Researcher: The target is an ACT domain-containing protein from Gudongella, possibly just one domain: MTKTLHAMVKNGPESLMRITGLMKRRGCEVKSLRLELDEDSSMSTLVITLGANDDEMDNIIMQMRRFQDVFQLIEKYN

The starting antibody Fv has a heavy chain (HC) and a light chain (LC), each numbered sequentially: VH: EVQLVESGGGLVQPGGSLRLSCAASGFTVSDYDIHWVRQAPGKGLEWVGALQVNGNTLYNSNLKSRFTISRDTSKNTVYLQMNSLRAEDTAVYYCARGLSPTTFHILAYWGQGTLVTVSS VL: DIQMTQSPSSLSASVGDRVTITCRASESIEFELSWYQQKPGKAPKLLIYNADKLESGVPSRFSGSGSGTDFTLTISSLQPEDFATYYCKQVTLTSITFGQGTKVEIK

The predicted pose of the binder on its target:
């Protein structure tokens, strides 16, 4: 089952390292990942597509939302 | 039973400040995103901002950061500090909680609102 | 910012009528839309989330549909207690925005 997360993150490369470290620790299959910096701010848009079931996705969302660098997180359905 | 109760509204002069309270019961405020939504008399709903579980805040860009959202976990209460108030800030202010910790932007629980009137 | 435009701004209908309210987003919001009911003097009440999912305790005469930019709230058989103003709400990474509202009056 494929799920996509959209996140607004601060310090994009560091946030990416932390988020991908979480994915590795959880054994999540990362299907795609894109990070785009906003030229006018220190914020970045992260789009990450995972192979996960609903319970795994909820756990990942709850953990990502505890990161200080994550400001907005939206789950997209495919 | 999840409940939210706003207080602290009243009459204030332009340029003044006011702090609203949102007292929560039936859940711990630091486990959910808490939102403020306002409604001017006879007008629609306008999102003011949110305090997220990680302590970060988000604000409606149109409000120009005159408002600050904070919490006191020992009182299970969220605050909206409003500064440099203007007549257009006259509204009923609601606090709201998301449906669940993972569906935090779907506003399922609302307080009754508190009226703020900004007038000379 | 994304603008949300509701149509109509108001309507009058009889008990038993099928009522349709639309909400249009200025950009695609996929399924990130919810519907709220507000009666005079009361806080808003969640009806529909994720475009088509009915909140617990909401009567089955309410339904939502749509994706992308065009969304619809339908009341299949209007009841006297459905007199209210209805709002759509979107969420994106950059904004949370309500539509301007649709007032439903019972004839």
């Amino acid at each position: 089952m494929t799920k996509t997360l959209h996140a607004m993150v601060k310090n994009g490369p560091e946030s990416l390292m932390r988020i991908t470290g979480l994915m590795k620790r959880r054994g999540c299959e990362v299907k795609s990942l894109r990070l785009e910096l906003d030229e006018d701010s220190s914020m970045s848009t992260l789009v990450i597509t995972l192979g996960a079931n609903d319970d795994e996705m909820d756990n990942i969302i709850m953990q990502m939302r505890r990161f200080q660098d994550v400001f907005q997180l939206i789950e997209k359905y495919n | 039973e999840v409940q939210l109760v706003e207080s602290g509204g009243g009459l204030v002069q332009p340029g003044g400040s006011l702090r609203l309270s949102c007292a929560a019961s039936g859940f711990t405020v630091s486990d959910y995103d808490i939102h403020w939504v306002r409604q001017a008399p006879g007008k629609g709903l306008e999102w003011v901002g949110a305090l997220q579980v990680n302590g970060n805040t988000l604000y409606n860009s149109n409000l120009k950061s005159r408002f600050t959202i904070s919490r006191d976990t020992s009182k299970n209460t969220v605050y909206l500090q409003m500064n440099s108030l203007r007549a257009e800030d006259t509204a009923v202010y609601y606090c709201a909680r998301g449906l669940s910790p993972t569906t935090f932007h779907i506003l399922a629980y609302w307080g009754q609102g508190t009226l703020v009137t900004v007038s000379s | 910012d994304i603008q949300m435009t509701q149509s109509p701004s108001s309507l009058s209908a009889s008990v038993g009528d099928r009522v349709t309210i639309t909400c249009r987003a200025s950009e695609s919001i996929e399924f990130e839309l919810s519907w709220y009911q507000q009666k005079p003097g009361k806080a808003p009440k969640l009806l529909i989330y994720n475009a088509d999912k009915l909140e617990s305790g909401v009567p089955s005469r309410f339904s939502g549909s749509g994706s992308g930019t065009d969304f619809t709230l339908t009341i299949s058989s209007l009841q006297p207690e459905d007199f209210a103003t209805y709002y759509c709400k979107q969420v994106t990474l950059t904004s949370i925005t309500f539509g301007q509202g649709t007032k439903v009056e019972i004839k």

Where does it sit?

Modeller: Across a target helix and the neighbouring strands. HC Asp31 and Asp33 pair with the target's Arg66 and Arg65, CDR-H2 follows the backbone toward Phe71, and the LC covers the strands around Met8 and Ile74. Every structure and outcome here is computed, with no affinity measured. Binder residues carry HC or LC, and other residues are the target's.

Researcher: After HC Gln52Phe/LC Phe31Lys, how does binding compare with the start?

Modeller: It is predicted to be better. In CDR-H2, HC Gln52 lies against Phe71 and hydrogen-bonds to its backbone. Phenylalanine gives up that bond but covers both Phe71 and Gln72, so nonpolar contact may be worth more here. LC position 31 has no lasting contact with either residue, though its contribution cannot be separated. Both mutations stay, making this design the incumbent, the best so far.

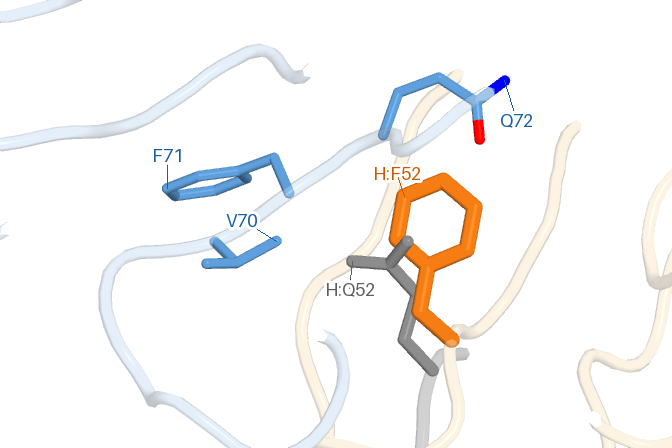
HC Gln52Phe beside Val70, Phe71 and Gln72, with the old side chain gray, the new one orange and target residues blue. These views use one predicted model apiece and draw its polar contacts as dashes; the description keeps to bonds found in a majority of the models.

Researcher: Would HC Phe52Leu/HC Gly98Thr make binding worse or better?

Modeller: Better, by prediction, and both carry forward. Leucine keeps the Phe71 contact and leaves Gln72, which HC Leu58 and HC Phe104 now meet, the latter leaving Arg65 and Leu73. A smaller hydrophobe may give its neighbours room. HC position 98 makes no steady target contact before or after, but could influence the shape of CDR-H3.

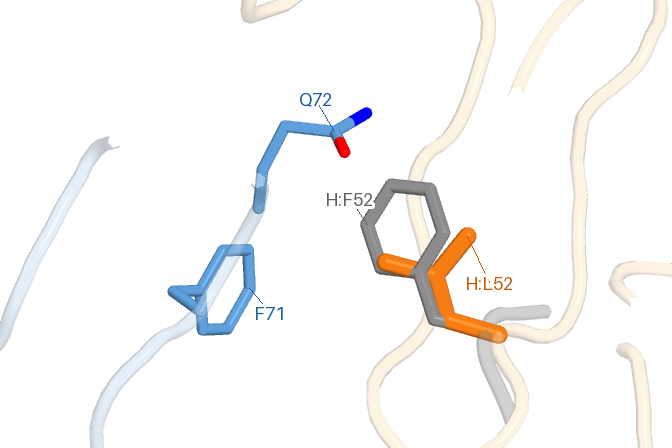
HC Phe52Leu near Phe71 and Gln72.

Researcher: How does HC Thr103Ser affect the favourability of binding?

Modeller: The computed favourability hardly changes, so the incumbent stands. Both side chains only graze Arg65 from CDR-H3, which suggests the lost methyl group does little at the interface.

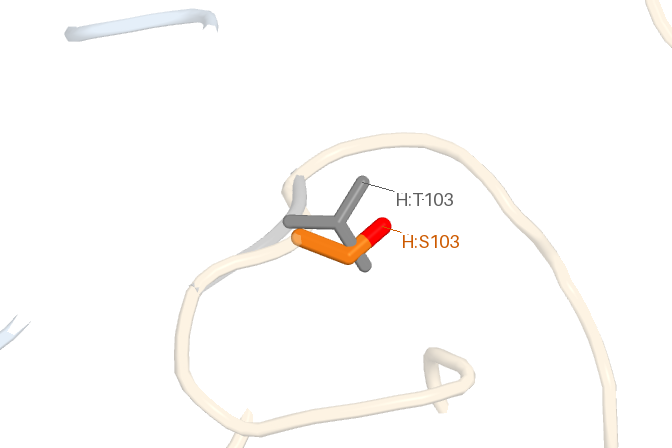
HC Thr103Ser, with no target residue close enough to draw.

Researcher: Does LC Glu32Asp do anything to binding?

Modeller: Yes, it strengthens predicted binding and joins the incumbent. In CDR-L1, the glutamate rests against Lys76, while aspartate keeps that contact and adds a salt bridge. The charge is identical, so the shorter side chain probably places its carboxylate better.

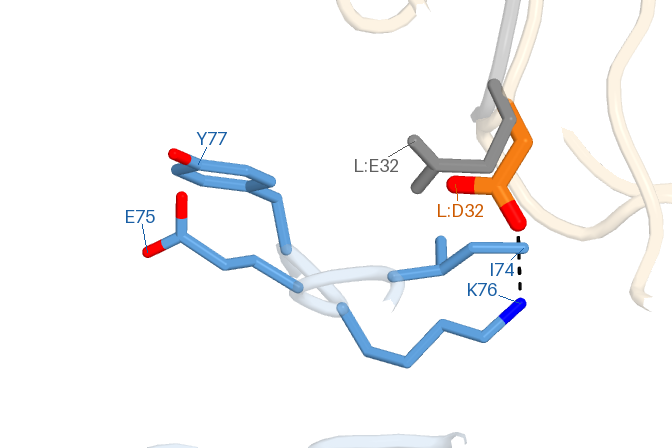
LC Glu32Asp beside Ile74, Glu75, Lys76 and Tyr77.

Researcher: Is the HC Asn54Tyr/HC His105Trp variant predicted to bind more strongly?

Modeller: No, it appears far weaker. HC Asn54 hydrogen-bonds to the backbone of Arg65, Phe67, Gln68 and Val70, whereas HC His105 only brushes Ile74. The variant has no reliable pose, so its contacts are unknown. Replacing a compact, bonded amide with a ring is a plausible cause, but the bulky tryptophan could also interfere.

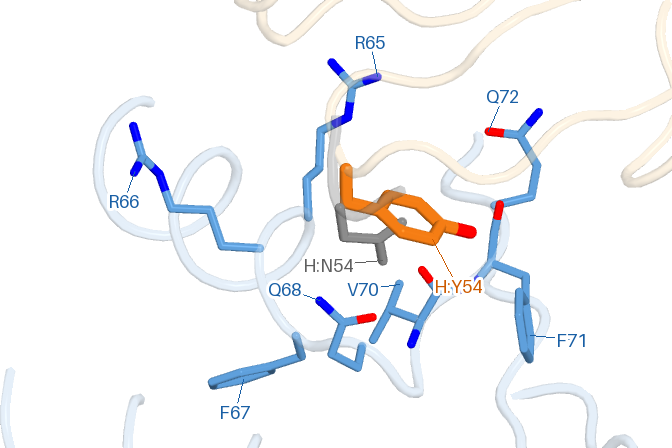
HC Asn54Tyr by the target stretch from Arg65 to Gln72.

Researcher: True or false: HC Asp31Thr/HC Leu58Ile costs some binding.

Modeller: False; predicted binding is about level, and the incumbent is unchanged. Threonine loses the CDR-H1 salt bridge to Arg66 and scarcely reaches it, while isoleucine sits against Gln72 as leucine does. That bridge may be dispensable, unless the mutations offset each other.

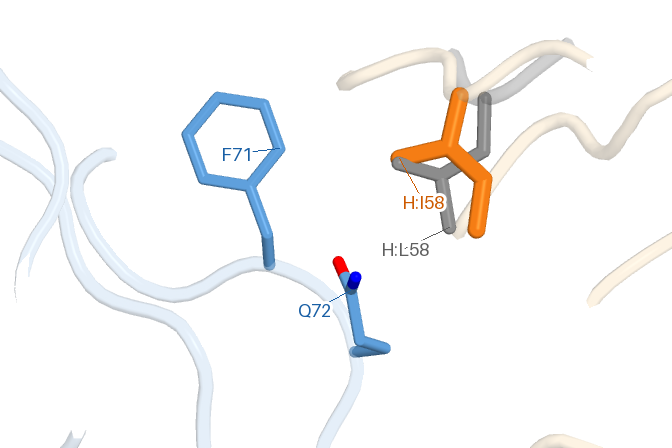
HC Leu58Ile near Phe71 and Gln72.

Researcher: How does HC Leu52Tyr/LC Thr92Ala compare with the incumbent?

Modeller: It is modelled to bind far worse. Tyrosine hydrogen-bonds to Gln72 but abandons Phe71, and HC Leu58 loses Gln72. LC position 92 is marginal with either side chain. Since phenylalanine is accommodated at HC position 52 in an earlier design, I suspect the hydroxyl more than the ring, though the alanine may contribute.

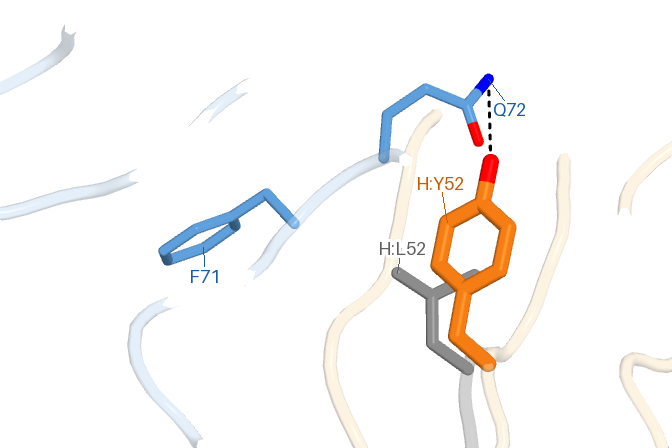
HC Leu52Tyr near Phe71 and Gln72.

Researcher: Would HC Pro101Asp/HC Thr102Ser help or hurt?

Modeller: The prediction is that it hurts greatly. These CDR-H3 residues face the helix. HC Pro101 lies on Met62 and bonds to Arg65 through its backbone; aspartate retains only the Met62 contact. HC Thr102 nestles against Asp58, Ile61 and Met62 and hydrogen-bonds to Glu75, whereas serine makes only glancing contacts. Losing proline's rigidity, threonine's methyl or both could loosen the loop.

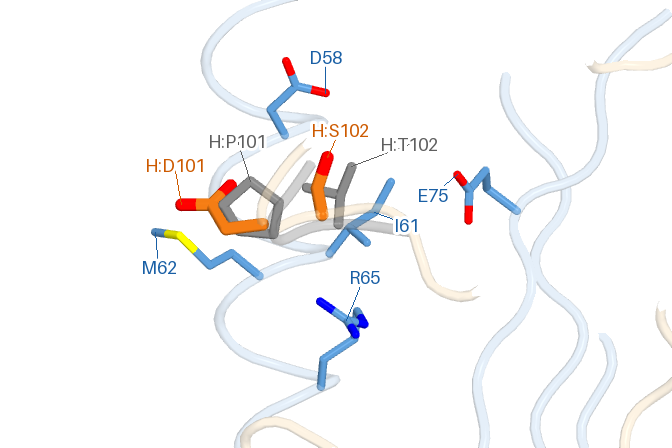
HC Pro101Asp/HC Thr102Ser against Asp58, Ile61, Met62, Arg65 and Glu75.

Researcher: What happens to the favourability of binding with HC Asn54Ser/LC Glu30Gly?

Modeller: It falls in the model. Serine reduces the HC Asn54 network to a backbone bond with Arg65, presumably because a short hydroxyl cannot span the same partners as an amide. Glycine removes the salt bridge from LC Glu30 to Lys76. Either loss could be responsible.

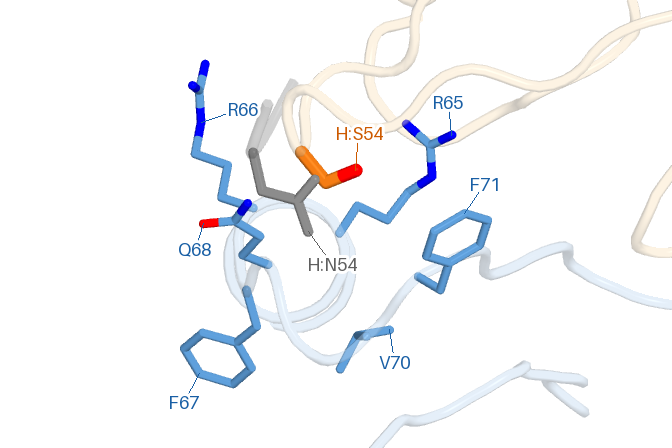
HC Asn54Ser by Arg65, Arg66, Phe67, Gln68, Val70 and Phe71.

Researcher: Does HC Leu58Glu/LC Leu93Gln make any difference?

Modeller: Yes, it weakens predicted binding sharply. LC Leu93, in CDR-L3, covers His6, Ala7, Met8, Thr45 and Ile74, and its backbone bonds to Gln72. Glutamine bonds to the backbone of His6 and Met8 but loses Thr45, Ile74 and Gln72. HC Glu58 adds a hydrogen bond to Gln72. Polar groups must shed water to enter an interface, and these new bonds may not repay that cost.

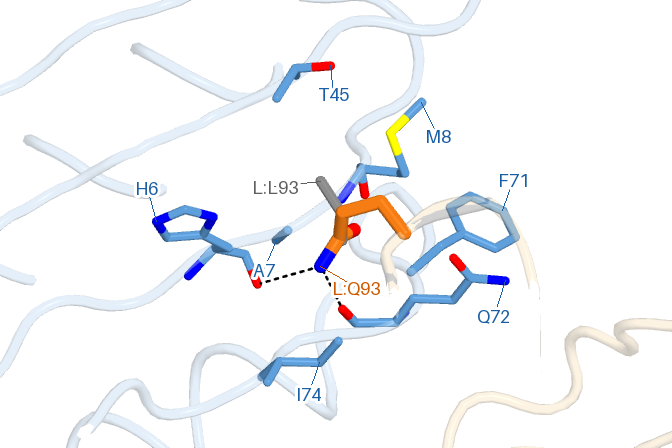
LC Leu93Gln among His6, Ala7, Met8, Thr45, Gln72 and Ile74.

Researcher: Is HC Val53Gln/HC Thr102Asp expected to bind more tightly?

Modeller: No, it appears to bind much more weakly. HC Val53 leans on Arg65 and makes a backbone bond to Arg66, but glutamine only skims the helix. HC Asp102 keeps the Ile61 contact while bringing negative charge close to Asp58 and Glu75. Repulsion probably compounds the lost packing.

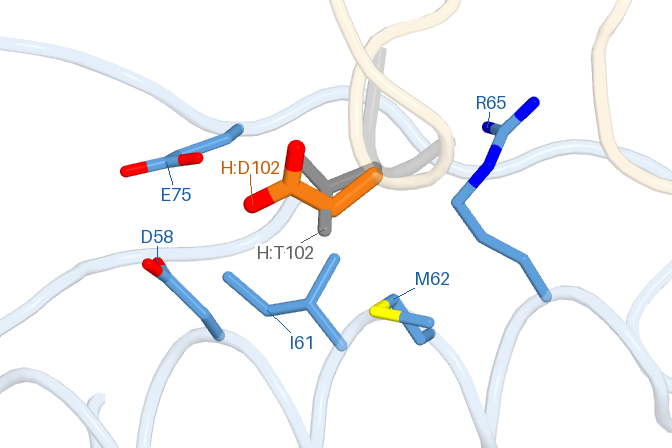
HC Thr102Asp near Asp58, Ile61, Met62, Arg65 and Glu75.

Researcher: True or false: HC Leu52Asn/LC Thr92Ser gives up binding.

Modeller: True, the model has it losing binding. Asparagine trades packing against Phe71 for a hydrogen bond to its backbone, while LC position 92 stays peripheral. Alongside the glutamine and tyrosine results, this suggests HC position 52 prefers a nonpolar side chain, although no trial changes it alone.

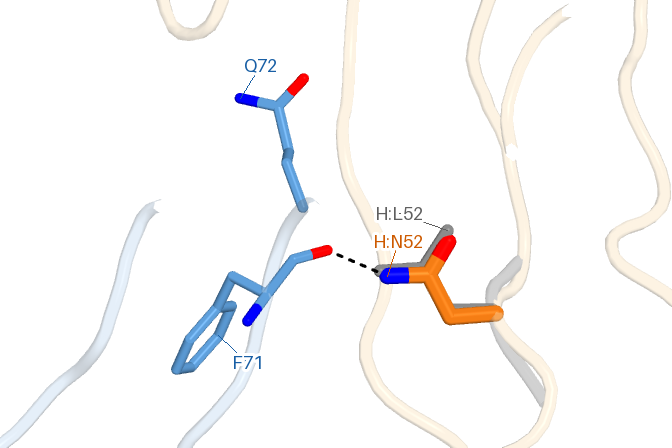
HC Leu52Asn near Phe71 and Gln72.

Researcher: Where does HC Thr102Arg/LC Asn50Ala stand against the incumbent?

Modeller: Its predicted binding is comparable, so it is not adopted. Arginine forms salt bridges with Asp58 and Glu75 and keeps Ile61, but loses Met62 and approaches the positive Lys3. Those effects may cancel. In CDR-L2, alanine contacts Tyr77 just as LC Asn50 does.

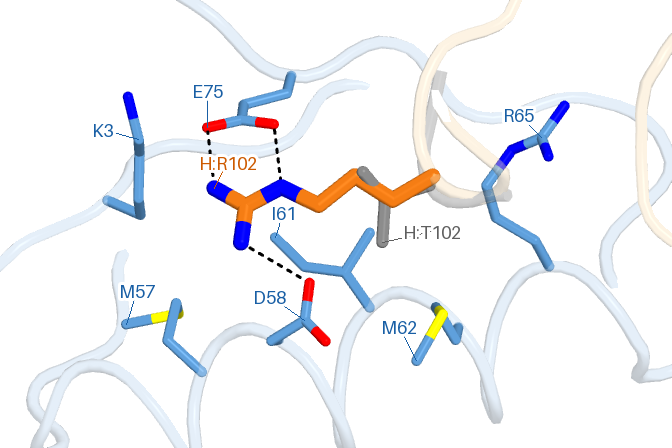
HC Thr102Arg among Lys3, Asp58, Ile61, Met62 and Glu75.

Researcher: Would binding be better or worse with LC Asp32Glu/LC Leu93Tyr?

Modeller: Far worse, as computed. Glutamate touches Ile74 and Lys76 without the salt bridge, undoing the earlier gain. Tyrosine keeps Met8 and Thr45 but loses His6, Ala7, Ile74 and the bond to Gln72. The rigid ring probably fits this patch poorly and adds to the penalty.

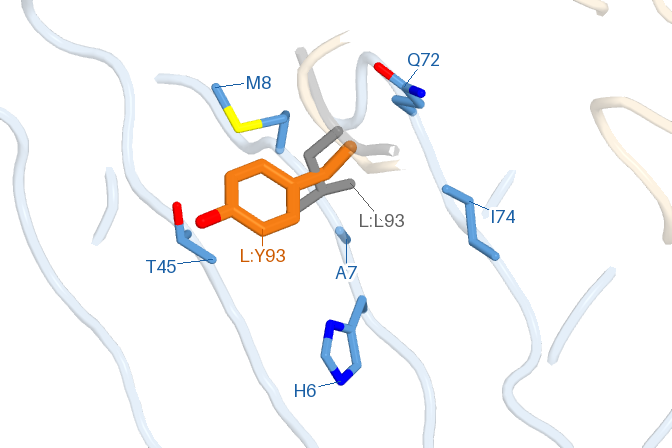
LC Leu93Tyr by His6, Ala7, Met8, Thr45, Gln72 and Ile74.

Researcher: How does HC Leu58Gln alter the favourability of binding?

Modeller: The predicted favourability drops. Glutamine keeps the Gln72 contact and adds a hydrogen bond, but nearby HC Leu52 loses Phe71. This mutation is alone, so the cost is its own. With isoleucine tolerated and glutamate in a weaker variant, I infer that this position favours an aliphatic side chain.

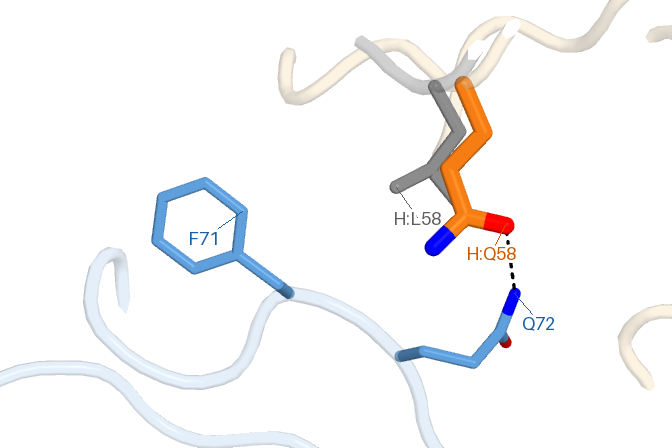
HC Leu58Gln near Phe71 and Gln72.

Researcher: Does HC Phe104Leu/LC Asp32Gly change binding at all?

Modeller: Yes, it is predicted to weaken it greatly. HC position 104 shifts from Gln72 to Ile61, Arg65 and Leu73, while glycine abolishes the LC Asp32 contact and salt bridge with Lys76. LC Leu93 also loses its bond to Gln72. The missing bridge likely matters, but the leucine's share is unclear.

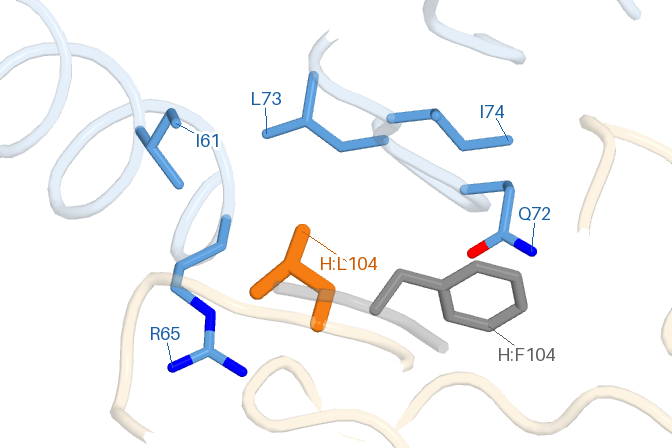
HC Phe104Leu among Ile61, Arg65, Gln72, Leu73 and Ile74.

Researcher: Is HC Asp31Asn/HC Phe104Tyr predicted to be the stronger binder?

Modeller: No, it appears weaker. Asparagine turns the Arg66 salt bridge into a hydrogen bond, and tyrosine touches Ile74 as well as Gln72. CDR-H2 loses its Phe71 packing through HC Leu52 and bonds to Arg65 and Arg66. Because the HC Thr31 variant holds level without that bridge, tyrosine's hydroxyl is my tentative suspect.

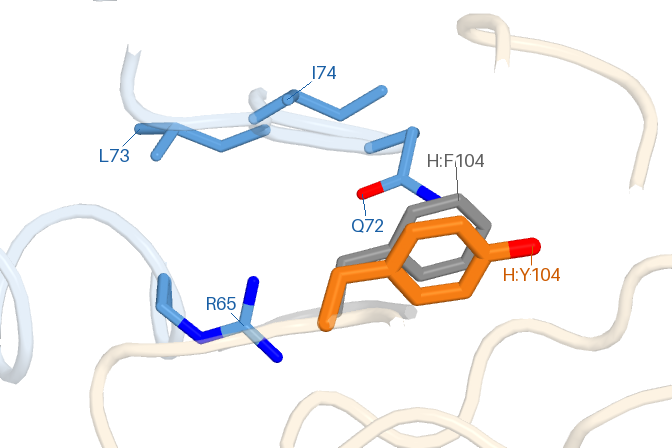
HC Phe104Tyr near Arg65, Gln72, Leu73 and Ile74.

Researcher: True or false: HC Thr102Ser/LC Leu93Ile sacrifices binding.

Modeller: True, and the predicted loss is large. Isoleucine preserves all the contacts of LC Leu93. Serine holds only Ile61, losing Asp58, Met62 and the Glu75 hydrogen bond. Both HC Ser102 variants fare badly, which points to threonine's methyl filling space and orienting its hydroxyl, though neither isolates it.

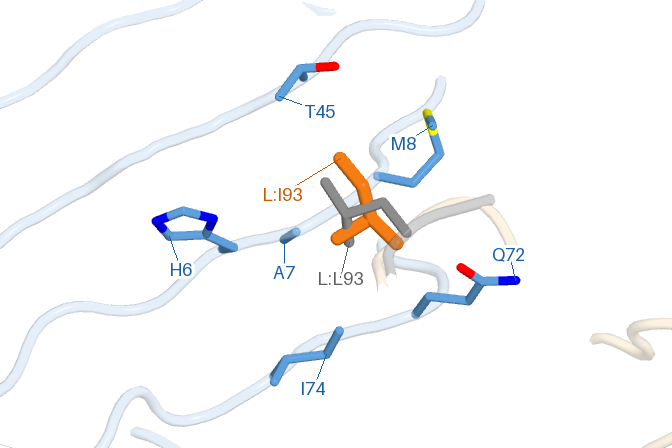
LC Leu93Ile by His6, Ala7, Met8, Thr45, Gln72 and Ile74.

Researcher: Which design is best overall?

Modeller: The incumbent from the fourth trial, which differs from the start by HC Gln52Leu/HC Gly98Thr/LC Phe31Lys/LC Glu32Asp. It has a confidently modelled interface and is predicted to bind far better than the start. Its sequence is: VH: EVQLVESGGGLVQPGGSLRLSCAASGFTVSDYDIHWVRQAPGKGLEWVGALLVNGNTLYNSNLKSRFTISRDTSKNTVYLQMNSLRAEDTAVYYCARTLSPTTFHILAYWGQGTLVTVSS VL: DIQMTQSPSSLSASVGDRVTITCRASESIEKDLSWYQQKPGKAPKLLIYNADKLESGVPSRFSGSGSGTDFTLTISSLQPEDFATYYCKQVTLTSITFGQGTKVEIK

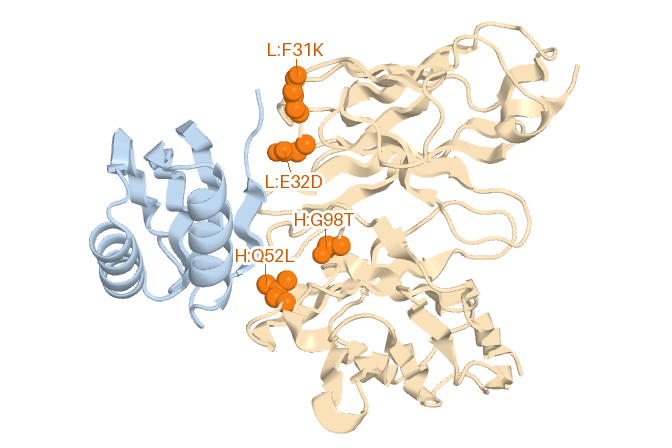
The final complex, target pale blue and binder pale orange, with side chains that differ from the start as orange spheres.

Researcher: What does this target want from a binder?

Modeller: The predictions favour aliphatic side chains against the strands: leucine at HC 52 on Phe71, leucine or isoleucine at HC 58 on Gln72, and leucine at LC 93 between Met8 and Ile74. They favour HC Asn54 for bonding to the backbone from Arg65 to Val70, and acids facing Lys76, especially the short LC Asp32. Along the helix, they support keeping HC Val53, Pro101 and Thr102, with arginine a tolerated alternative at 102. HC Phe104 and the HC Asp33 bridge to Arg65 remain, though the latter is never varied.

They disfavour serine or an acid at HC 102, tyrosine at HC 52, HC 54 or LC 93, and trading nonpolar packing for a new hydrogen bond. Most of this rests on paired mutations, so the firmest predictions are the gain from LC Glu32Asp and the loss from HC Leu58Gln.